# Mutating a minibinder against a Streptomyces gas vesicle protein

The binder covers a surface of hydrophobic strands and loops, together with a neighbouring helical region that mixes leucines with charged residues. This surface belongs to a GvpL/GvpF family gas vesicle protein from Streptomyces. The binder has 93 residues, with a short strand followed by three helices.

Target sequence: MTEVITYAYAVARDTDGVLEAELSGLPGVADAPVHLVHTRHCDDEVAAASPVPAQDFQEAALRTHLEDLDWLESVARAHHRVIEALAARTTVLPLRLATVVAA

Starting binder: SSSEGPSVRVYLNPADVLKRIEEKIDEAEEEDEDSDDIREMRKKYRVIKELMKEDEKRWYRNLGEVYGATDPEEGERIIIDILSKIFDEELEQ

Folding the sequences together gives this model.
Amino acid sequence: MTEVITYAYAVARDTDGVLEAELSGLPGVADAPVHLVHTRHCDDEVAAASPVPAQDFQEAALRTHLEDLDWLESVARAHHRVIEALAARTTVLPLRLATVVAA
Amino acid sequence: SSSEGPSVRVYLNPADVLKRIEEKIDEAEEEDEDSDDIREMRKKYRVIKELMKEDEKRWYRNLGEVYGATDPEEGERIIIDILSKIFDEELEQ
Repeated sequence: MTEVITYAYAVARDTDGVLEAELSGLPGVADAPVHLVHTRHCDDEVAAASPVPAQDFQEAALRTHLEDLDWLESVARAHHRVIEALAARTTVLPLRLATVVAA
Repeated sequence: SSSEGPSVRVYLNPADVLKRIEEKIDEAEEEDEDSDDIREMRKKYRVIKELMKEDEKRWYRNLGEVYGATDPEEGERIIIDILSKIFDEELEQ
């Protein structure tokens, strides 16, 4: 099984959980599902994120992907697609391309 | 001083990405590359640039208007702090 890490798209405000419906079935980066990450430390803020393969999204791999226009286009399109879906419903802070959360 | 929890990493700088794409296109134009390949590379460059620019504009606007950031470095610190709070709890298990 491939190790996964978290690809983060945006911070958004979601006071009642309606954003999950907007993300249902939306393909993210690497065709991964997009989900919301909640915490009790933030009142109304959530992050939109996808699980992605570590082998493709860790630092060395991302540096290689700078040489691959097809990969960059697919990531940029998926990243923007998620941003637009959230922005239709709420205030969104889009994160920079290739923002990942690692342990 | 040591952080054992989750860390938010931004591995790609948008300006560096666009610069690398332009360099690849310039190199292809100087080589004996197919002109159709060069045209396709420029289309991809335009799409990538446009999408990143659109998202960046929204980032600046909302970060300043909603979170009161006064410059890009303050804005990034605000975002990293928010992300650390969101993801720190998920990974403490």

All structures and outcomes here come from structure prediction and have not been tested experimentally. Each round mutates the binder and compares the result with the current lead, initially the starting design.

## Round 1: Y11F and E76H

Binder Tyr11, just past the strand, touches target Gln58, Glu59, Leu62 and Val100 and forms a backbone hydrogen bond with Ala98. Binder Glu76, in helix 3, forms a salt bridge with target Arg96.

The prediction is essentially unchanged, and the current lead stays. Phe11 loses Gln58 and the backbone bond, while His76 only grazes Arg96. Neither the hydroxyl nor the salt bridge seems essential.

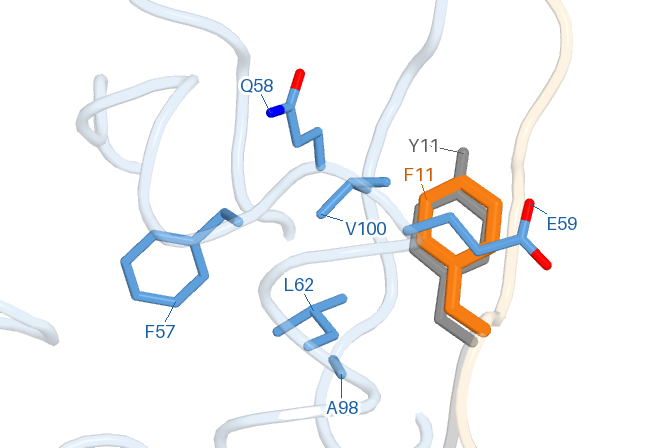
Y11F near target Glu59, Leu62 and Val100, with the old side chain gray, the new one orange and target residues blue. These views use one predicted model apiece and draw its polar contacts as dashes; some don't hold up in repeat predictions, and the text doesn't count them.

## Round 2: R58L and E76H

Binder Arg58, in helix 2, lies against target Ala87, Val92 and Pro94. Its mutation accompanies another replacement of Glu76, the partner of target Arg96.

The pair comes out level, so neither is kept. Leu58 reaches only Pro94, and His76 has no lasting target contact. Leucine may preserve enough of arginine's hydrocarbon stem to compensate.

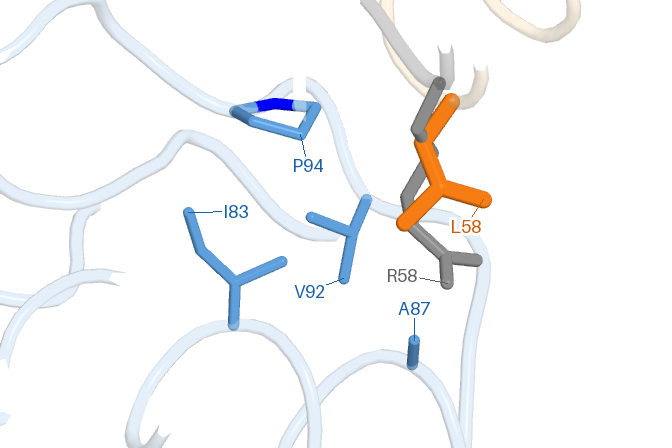
R58L beside target Ala87, Val92 and Pro94.

## Round 3: L12F and V47I

Binder Leu12, in the loop after the strand, touches target Leu66 and Ala98. Binder Val47, in helix 2, meets target Glu73 and Arg77.

The modelled interface holds steady, and the current lead remains. Phe12 trades Ala98 for Leu62 and Arg63, and Ile47 keeps only Arg77. The extra bulk appears to shift contacts without a net gain.

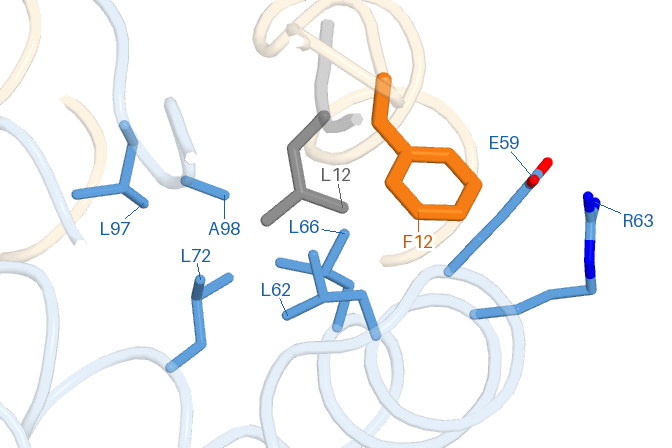
L12F among target Leu62, Arg63, Leu66 and Ala98.

## Round 4: W59F and I82R

Binder Trp59, in helix 2, rests on target Pro94. Binder Ile82, in helix 3, touches target Val11.

This design comes out ahead in the prediction and becomes the current lead. Phe59 contacts both Leu93 and Pro94, and Arg82 forms a salt bridge with target Glu45. The smaller ring may fit the hydrophobic loop better, and the charge pairing may help, but their contributions cannot be separated.

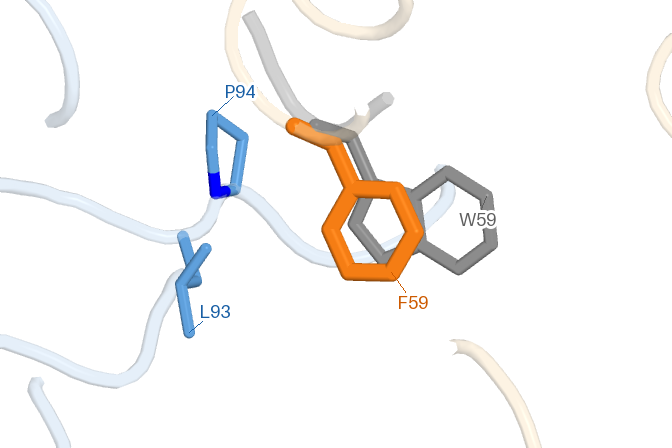
W59F against target Leu93 and Pro94.

## Round 5: L51P and I79L

Binder Leu51, within helix 2, lies across target Ala76, Arg77 and His80. Binder Ile79, in helix 3, touches target Val11 and Leu93.

The pair is expected to hurt and is dropped. Pro51 retains only His80, whereas Leu79 keeps its neighbours and adds Leu95. Proline is the likelier cause, since it lacks the backbone hydrogen needed for helical bonding.

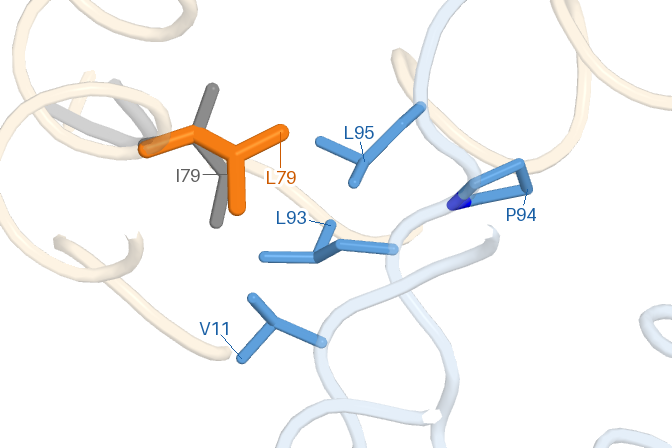
I79L beside target Val11, Leu93 and Leu95.

## Round 6: S7D and V10T

Both positions lie in the binder's strand. Ser7 makes a backbone hydrogen bond with target Ala102, and Val10 touches target Arg96 and Thr99.

Little changes in the prediction, and the current lead stands. Asp7 keeps the backbone bond, which needs no particular side chain. Thr10 stays against Arg96 and hydrogen-bonds to Thr99, probably fitting because it shares valine's branched shape.

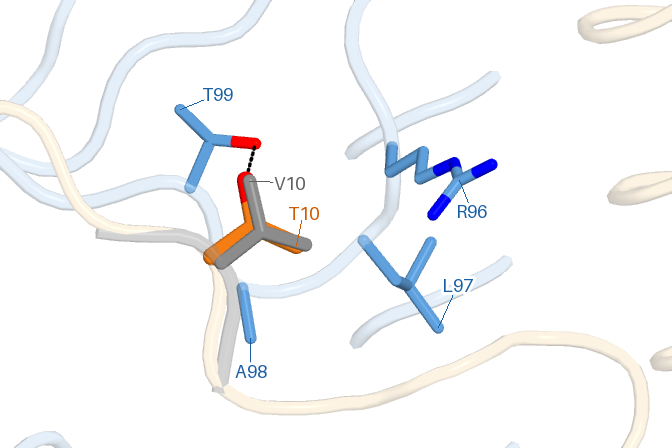
V10T next to target Arg96 and Thr99.

## Round 7: K24M and E90A

Binder Lys24, in helix 1, lies along target Glu67 and forms a salt bridge with it. Binder Glu90, in helix 3, touches target Val37.

The modelled interface improves, and both mutations are carried forward. Met24 still lies along Glu67, while Ala90 only brushes Val37 and His38. Nearby, binder Leu83 gains target Ala8 and binder Ile86 gains target Val11. Removing a charge beside hydrophobic residues may let helix 3 settle, although neither mutation is tested alone.

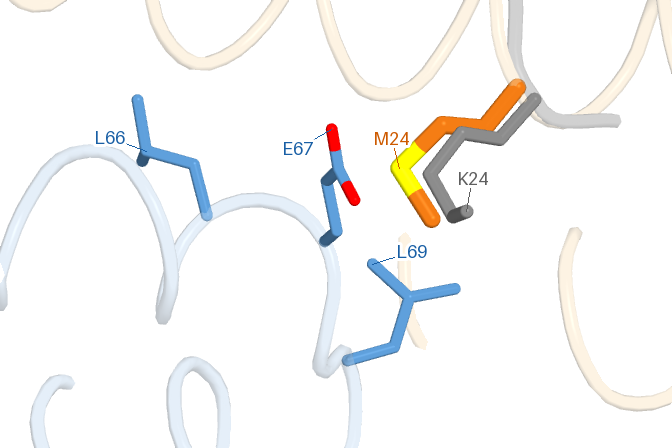
K24M near target Leu66, Glu67 and Leu69.

## Round 8: P6V and S7K

Binder Pro6, just before the strand, skims target Val101, Ala102 and Ala103. Binder Ser7 bonds to the backbone of target Ala102.

The variant ties with the current lead and is set aside. Val6 contacts Val101, and Lys7 preserves the backbone bond. Position 7 seems indifferent to charge, having accepted both aspartate and lysine.

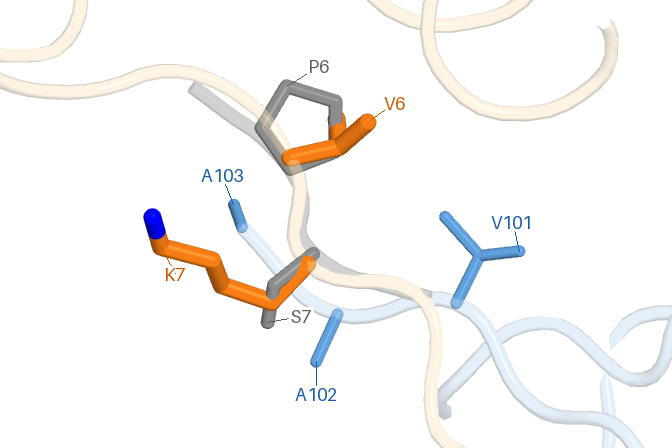
P6V and S7K alongside target Val101, Ala102 and Ala103.

## Round 9: R58N and E89L

In the current lead, binder Arg58 forms a salt bridge with target Glu84 and touches Ala87, Val92 and Pro94. Binder Glu89, in helix 3, has only glancing contact with target Thr39, Arg40 and His41.

The design falls behind in the prediction and is discarded. Asn58 retains only Pro94, and Leu89 meets Thr39. Leucine at 58 also kept only Pro94 without a penalty, though in the starting design. The cost here may therefore reflect asparagine's polarity, the lost salt bridge or E89L.

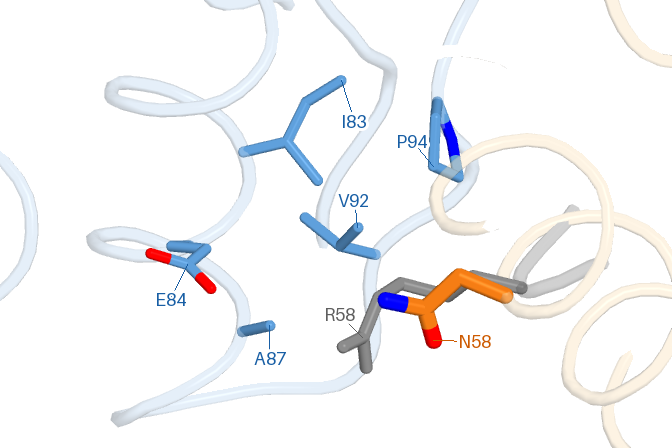
R58N near target Glu84, Ala87, Val92 and Pro94.

## Round 10: D55R and E92N

Binder Asp55, in helix 2, hydrogen-bonds to target His80 and touches Ile83 and Pro94. Binder Glu92, near the end of helix 3, forms a salt bridge with target Arg40.

The pair is expected to make little difference and is not adopted. Arg55 hydrogen-bonds to the backbone of target Pro94 and Leu95 but approaches the positive Arg96, which gains a salt bridge with binder Glu56. Asn92 hardly reaches Arg40. Gains and losses plausibly cancel.

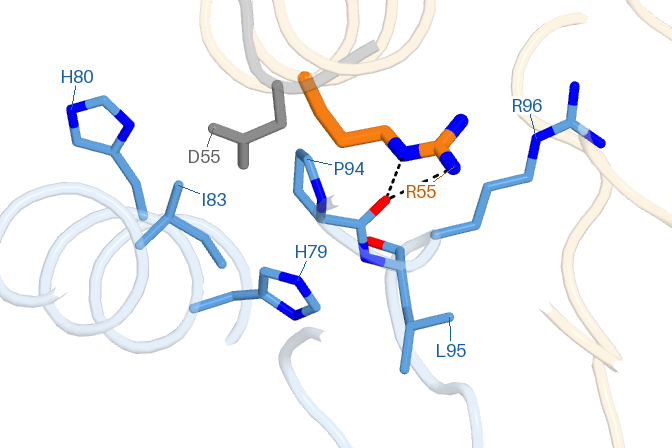
D55R among target His80, Pro94, Leu95 and Arg96.

## Round 11: R9K and D81A

Binder Arg9, in the strand, touches target Val100 and bonds to its backbone. Binder Asp81, in helix 3, has no consistent target contact.

The modelled interface is about as before, leaving the current lead in place. Lys9 keeps both interactions, as suits a similarly long, positive side chain, and Ala81 remains clear of the target.

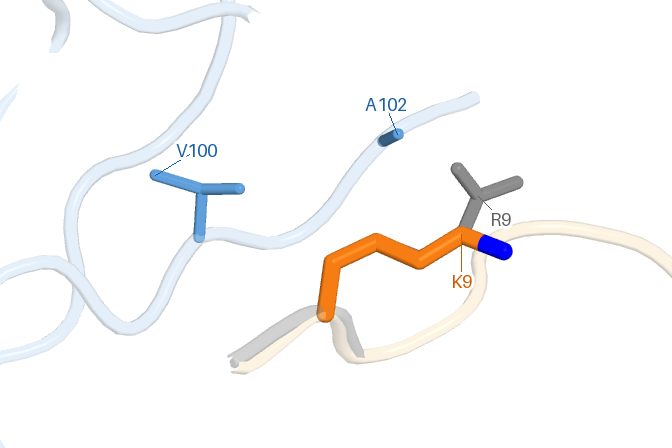
R9K beside target Val100 and Ala102.

## Round 12: R9K and M41F

Binder Arg9, the partner of target Val100, again becomes lysine. Binder Met41, in helix 2, touches target Leu69.

This combination comes out behind and is not kept. Lys9 holds the backbone bond but loses its other contact with Val100, while Phe41 still meets Leu69. Because R9K was tolerated in round 11, suspicion falls on M41F. A rigid ring may fit less well than flexible methionine, though the contacts do not show why.

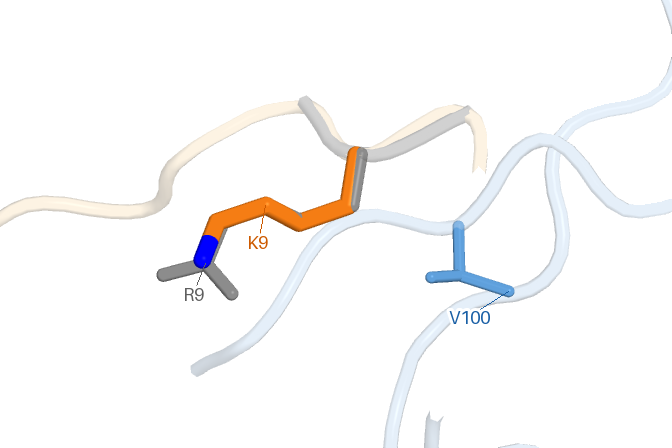
R9K next to target Val100.

## Round 13: M24H and F59V

Binder Met24 lies along target Glu67, and binder Phe59 rests on target Leu93 in the current lead.

The modelled interface deteriorates sharply, and both mutations are rejected. His24 scarcely meets Glu67, and Val59 touches Pro94 instead of Leu93. Histidine may lack the reach of lysine or methionine, and valine may leave space that an aromatic ring fills. Either could account for the drop.

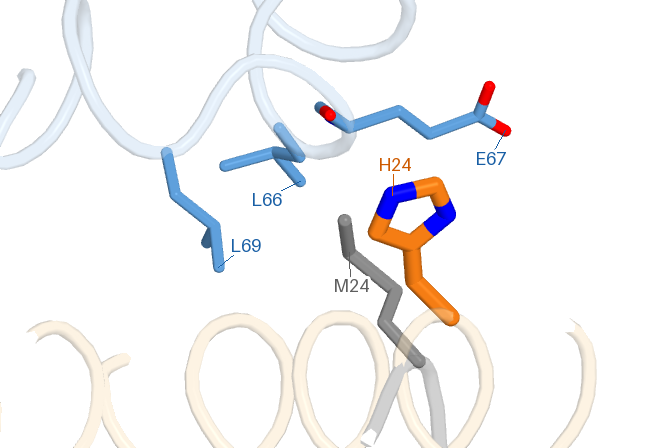
M24H near target Leu66, Glu67 and Leu69.

## Round 14: D55R and E92Q

Binder Asp55, hydrogen-bonded to target His80, again becomes arginine. Binder Glu92, paired with target Arg40, now becomes glutamine.

The prediction shows no real change, so the current lead continues. Arg55 again bonds to the backbone of target Pro94 and Leu95 near Arg96, while Gln92 makes no stable contact. As in round 10, the Arg40 salt bridge looks dispensable, at least alongside Arg55.

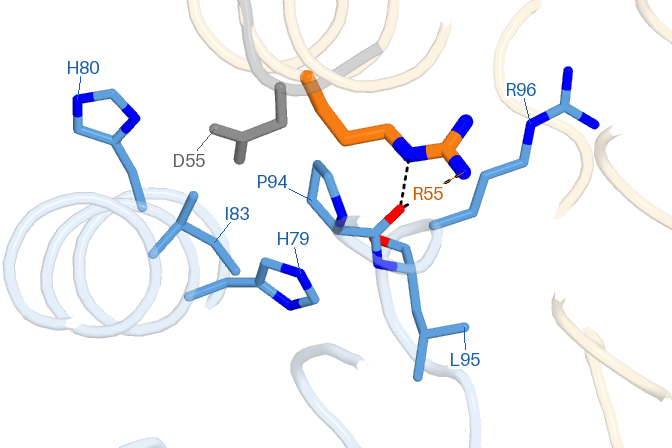
D55R beside target Pro94, Leu95 and Arg96.

## Round 15: V10A and I86S

Binder Val10 touches target Arg96 and Thr99. Binder Ile86, in helix 3, nestles among target Val11, Val37, Thr39, Glu45, Val46 and Ala47.

These mutations are expected to hurt and go no further. Ala10 loses Thr99, and Ser86 keeps only Thr39, hydrogen-bonding to its backbone. A small polar residue probably leaves this largely hydrophobic pocket underfilled, though V10A may contribute.

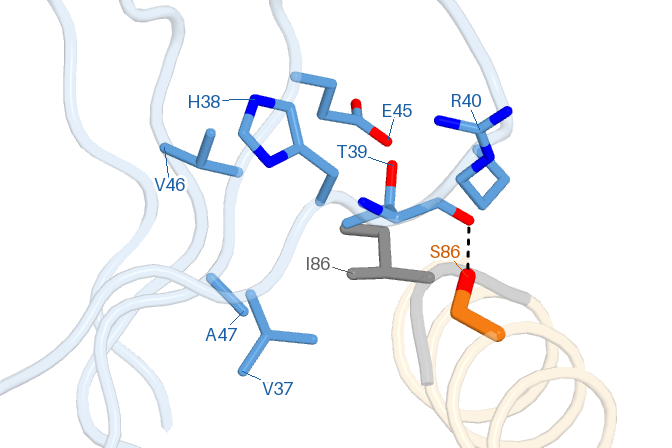
I86S among target Val37, Thr39, Val46 and Ala47.

## Round 16: N13Q and F87N

Binder Asn13, in the loop before helix 1, lightly touches target Arg96. Binder Phe87, in helix 3, sits against target Thr6, Val37 and Val101.

The modelled interface deteriorates, and the current lead is retained. Gln13 remains marginal, while Asn87 gives up the ring's contacts and makes a backbone hydrogen bond with target His38. Lost hydrophobic packing is the likelier explanation.

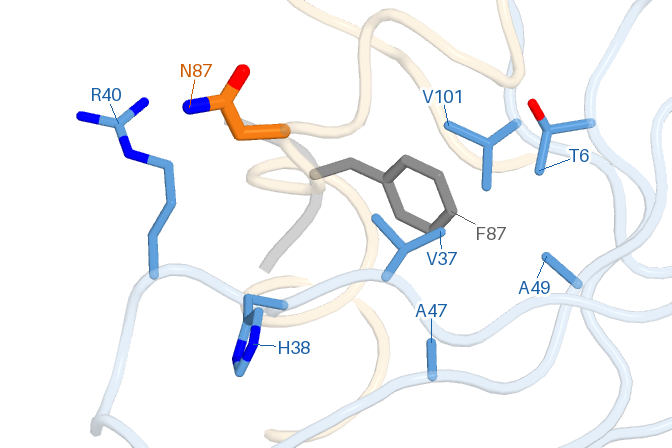
F87N near target Thr6, Val37, His38 and Val101.

## Round 17: E54K and F87I

Binder Glu54, in helix 2, touches target His80 and sits near the like-charged Glu84. Binder Phe87 covers target Thr6, Val37 and Val101.

The variant comes out even with the current lead and does not replace it. Lys54 keeps His80 and removes the like-charge pairing without evident benefit. Ile87 retains Val37 and Val101, suggesting that this position needs hydrophobic bulk more than a ring.

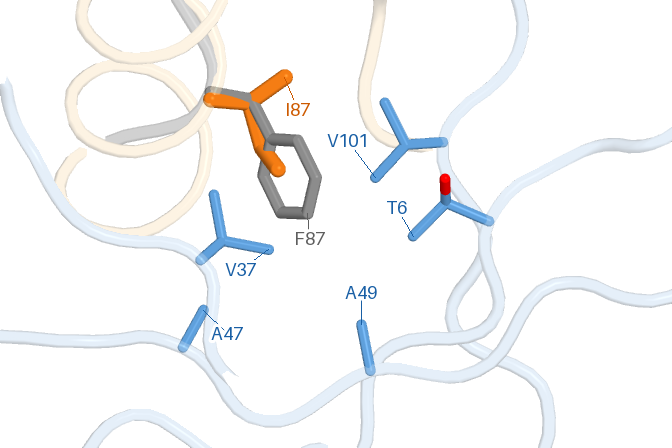
F87I beside target Val37 and Val101.

## The overall best design

The design from round 7, carrying K24M, W59F, I82R and E90A, comes out far ahead of the start, and its interface is predicted with confidence.

Final binder: SSSEGPSVRVYLNPADVLKRIEEMIDEAEEEDEDSDDIREMRKKYRVIKELMKEDEKRFYRNLGEVYGATDPEEGERIIIDRLSKIFDEALEQ

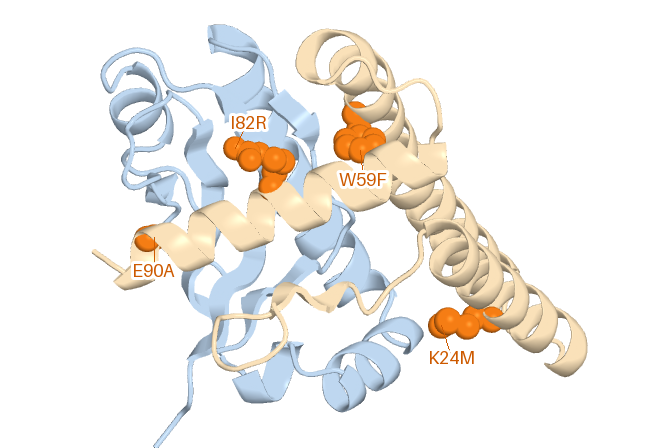
The final complex, with the target pale blue, the binder pale orange and side chains that differ from the start as orange spheres.

## What the target wants from a binder

The predictions favor hydrophobic coverage of the target's strands and loops. Binder Ile79, Leu83, Ile86 and Phe87 supply it around target Val11, Val37, Leu93, Leu95 and Val101. Positions 86 and 87 appear to need sizeable nonpolar side chains, with isoleucine tolerated at 87.

The binder's strand pairs with the backbone of target Val100 and Ala102. Position 7 accepts either charge, 9 accepts arginine or lysine, and 10 suits valine or threonine.

Along the target's helices, the predictions favor a long, flexible residue at binder position 24, methionine at 41 and leucine at 51. The best design also has phenylalanine at 59 against target Leu93, alanine at 90, and arginines at 58 and 82 paired with target Glu84 and Glu45. The salt bridges to target Arg96 and Arg40 seem less important.

The modelled results argue against proline within helix 2, small polar residues at 86 or 87, and probably phenylalanine at 41. They also disfavor R58N with E89L and, most strongly, M24H with F59V. Since every mutation is tested in a pair, these preferences for individual positions remain inferences.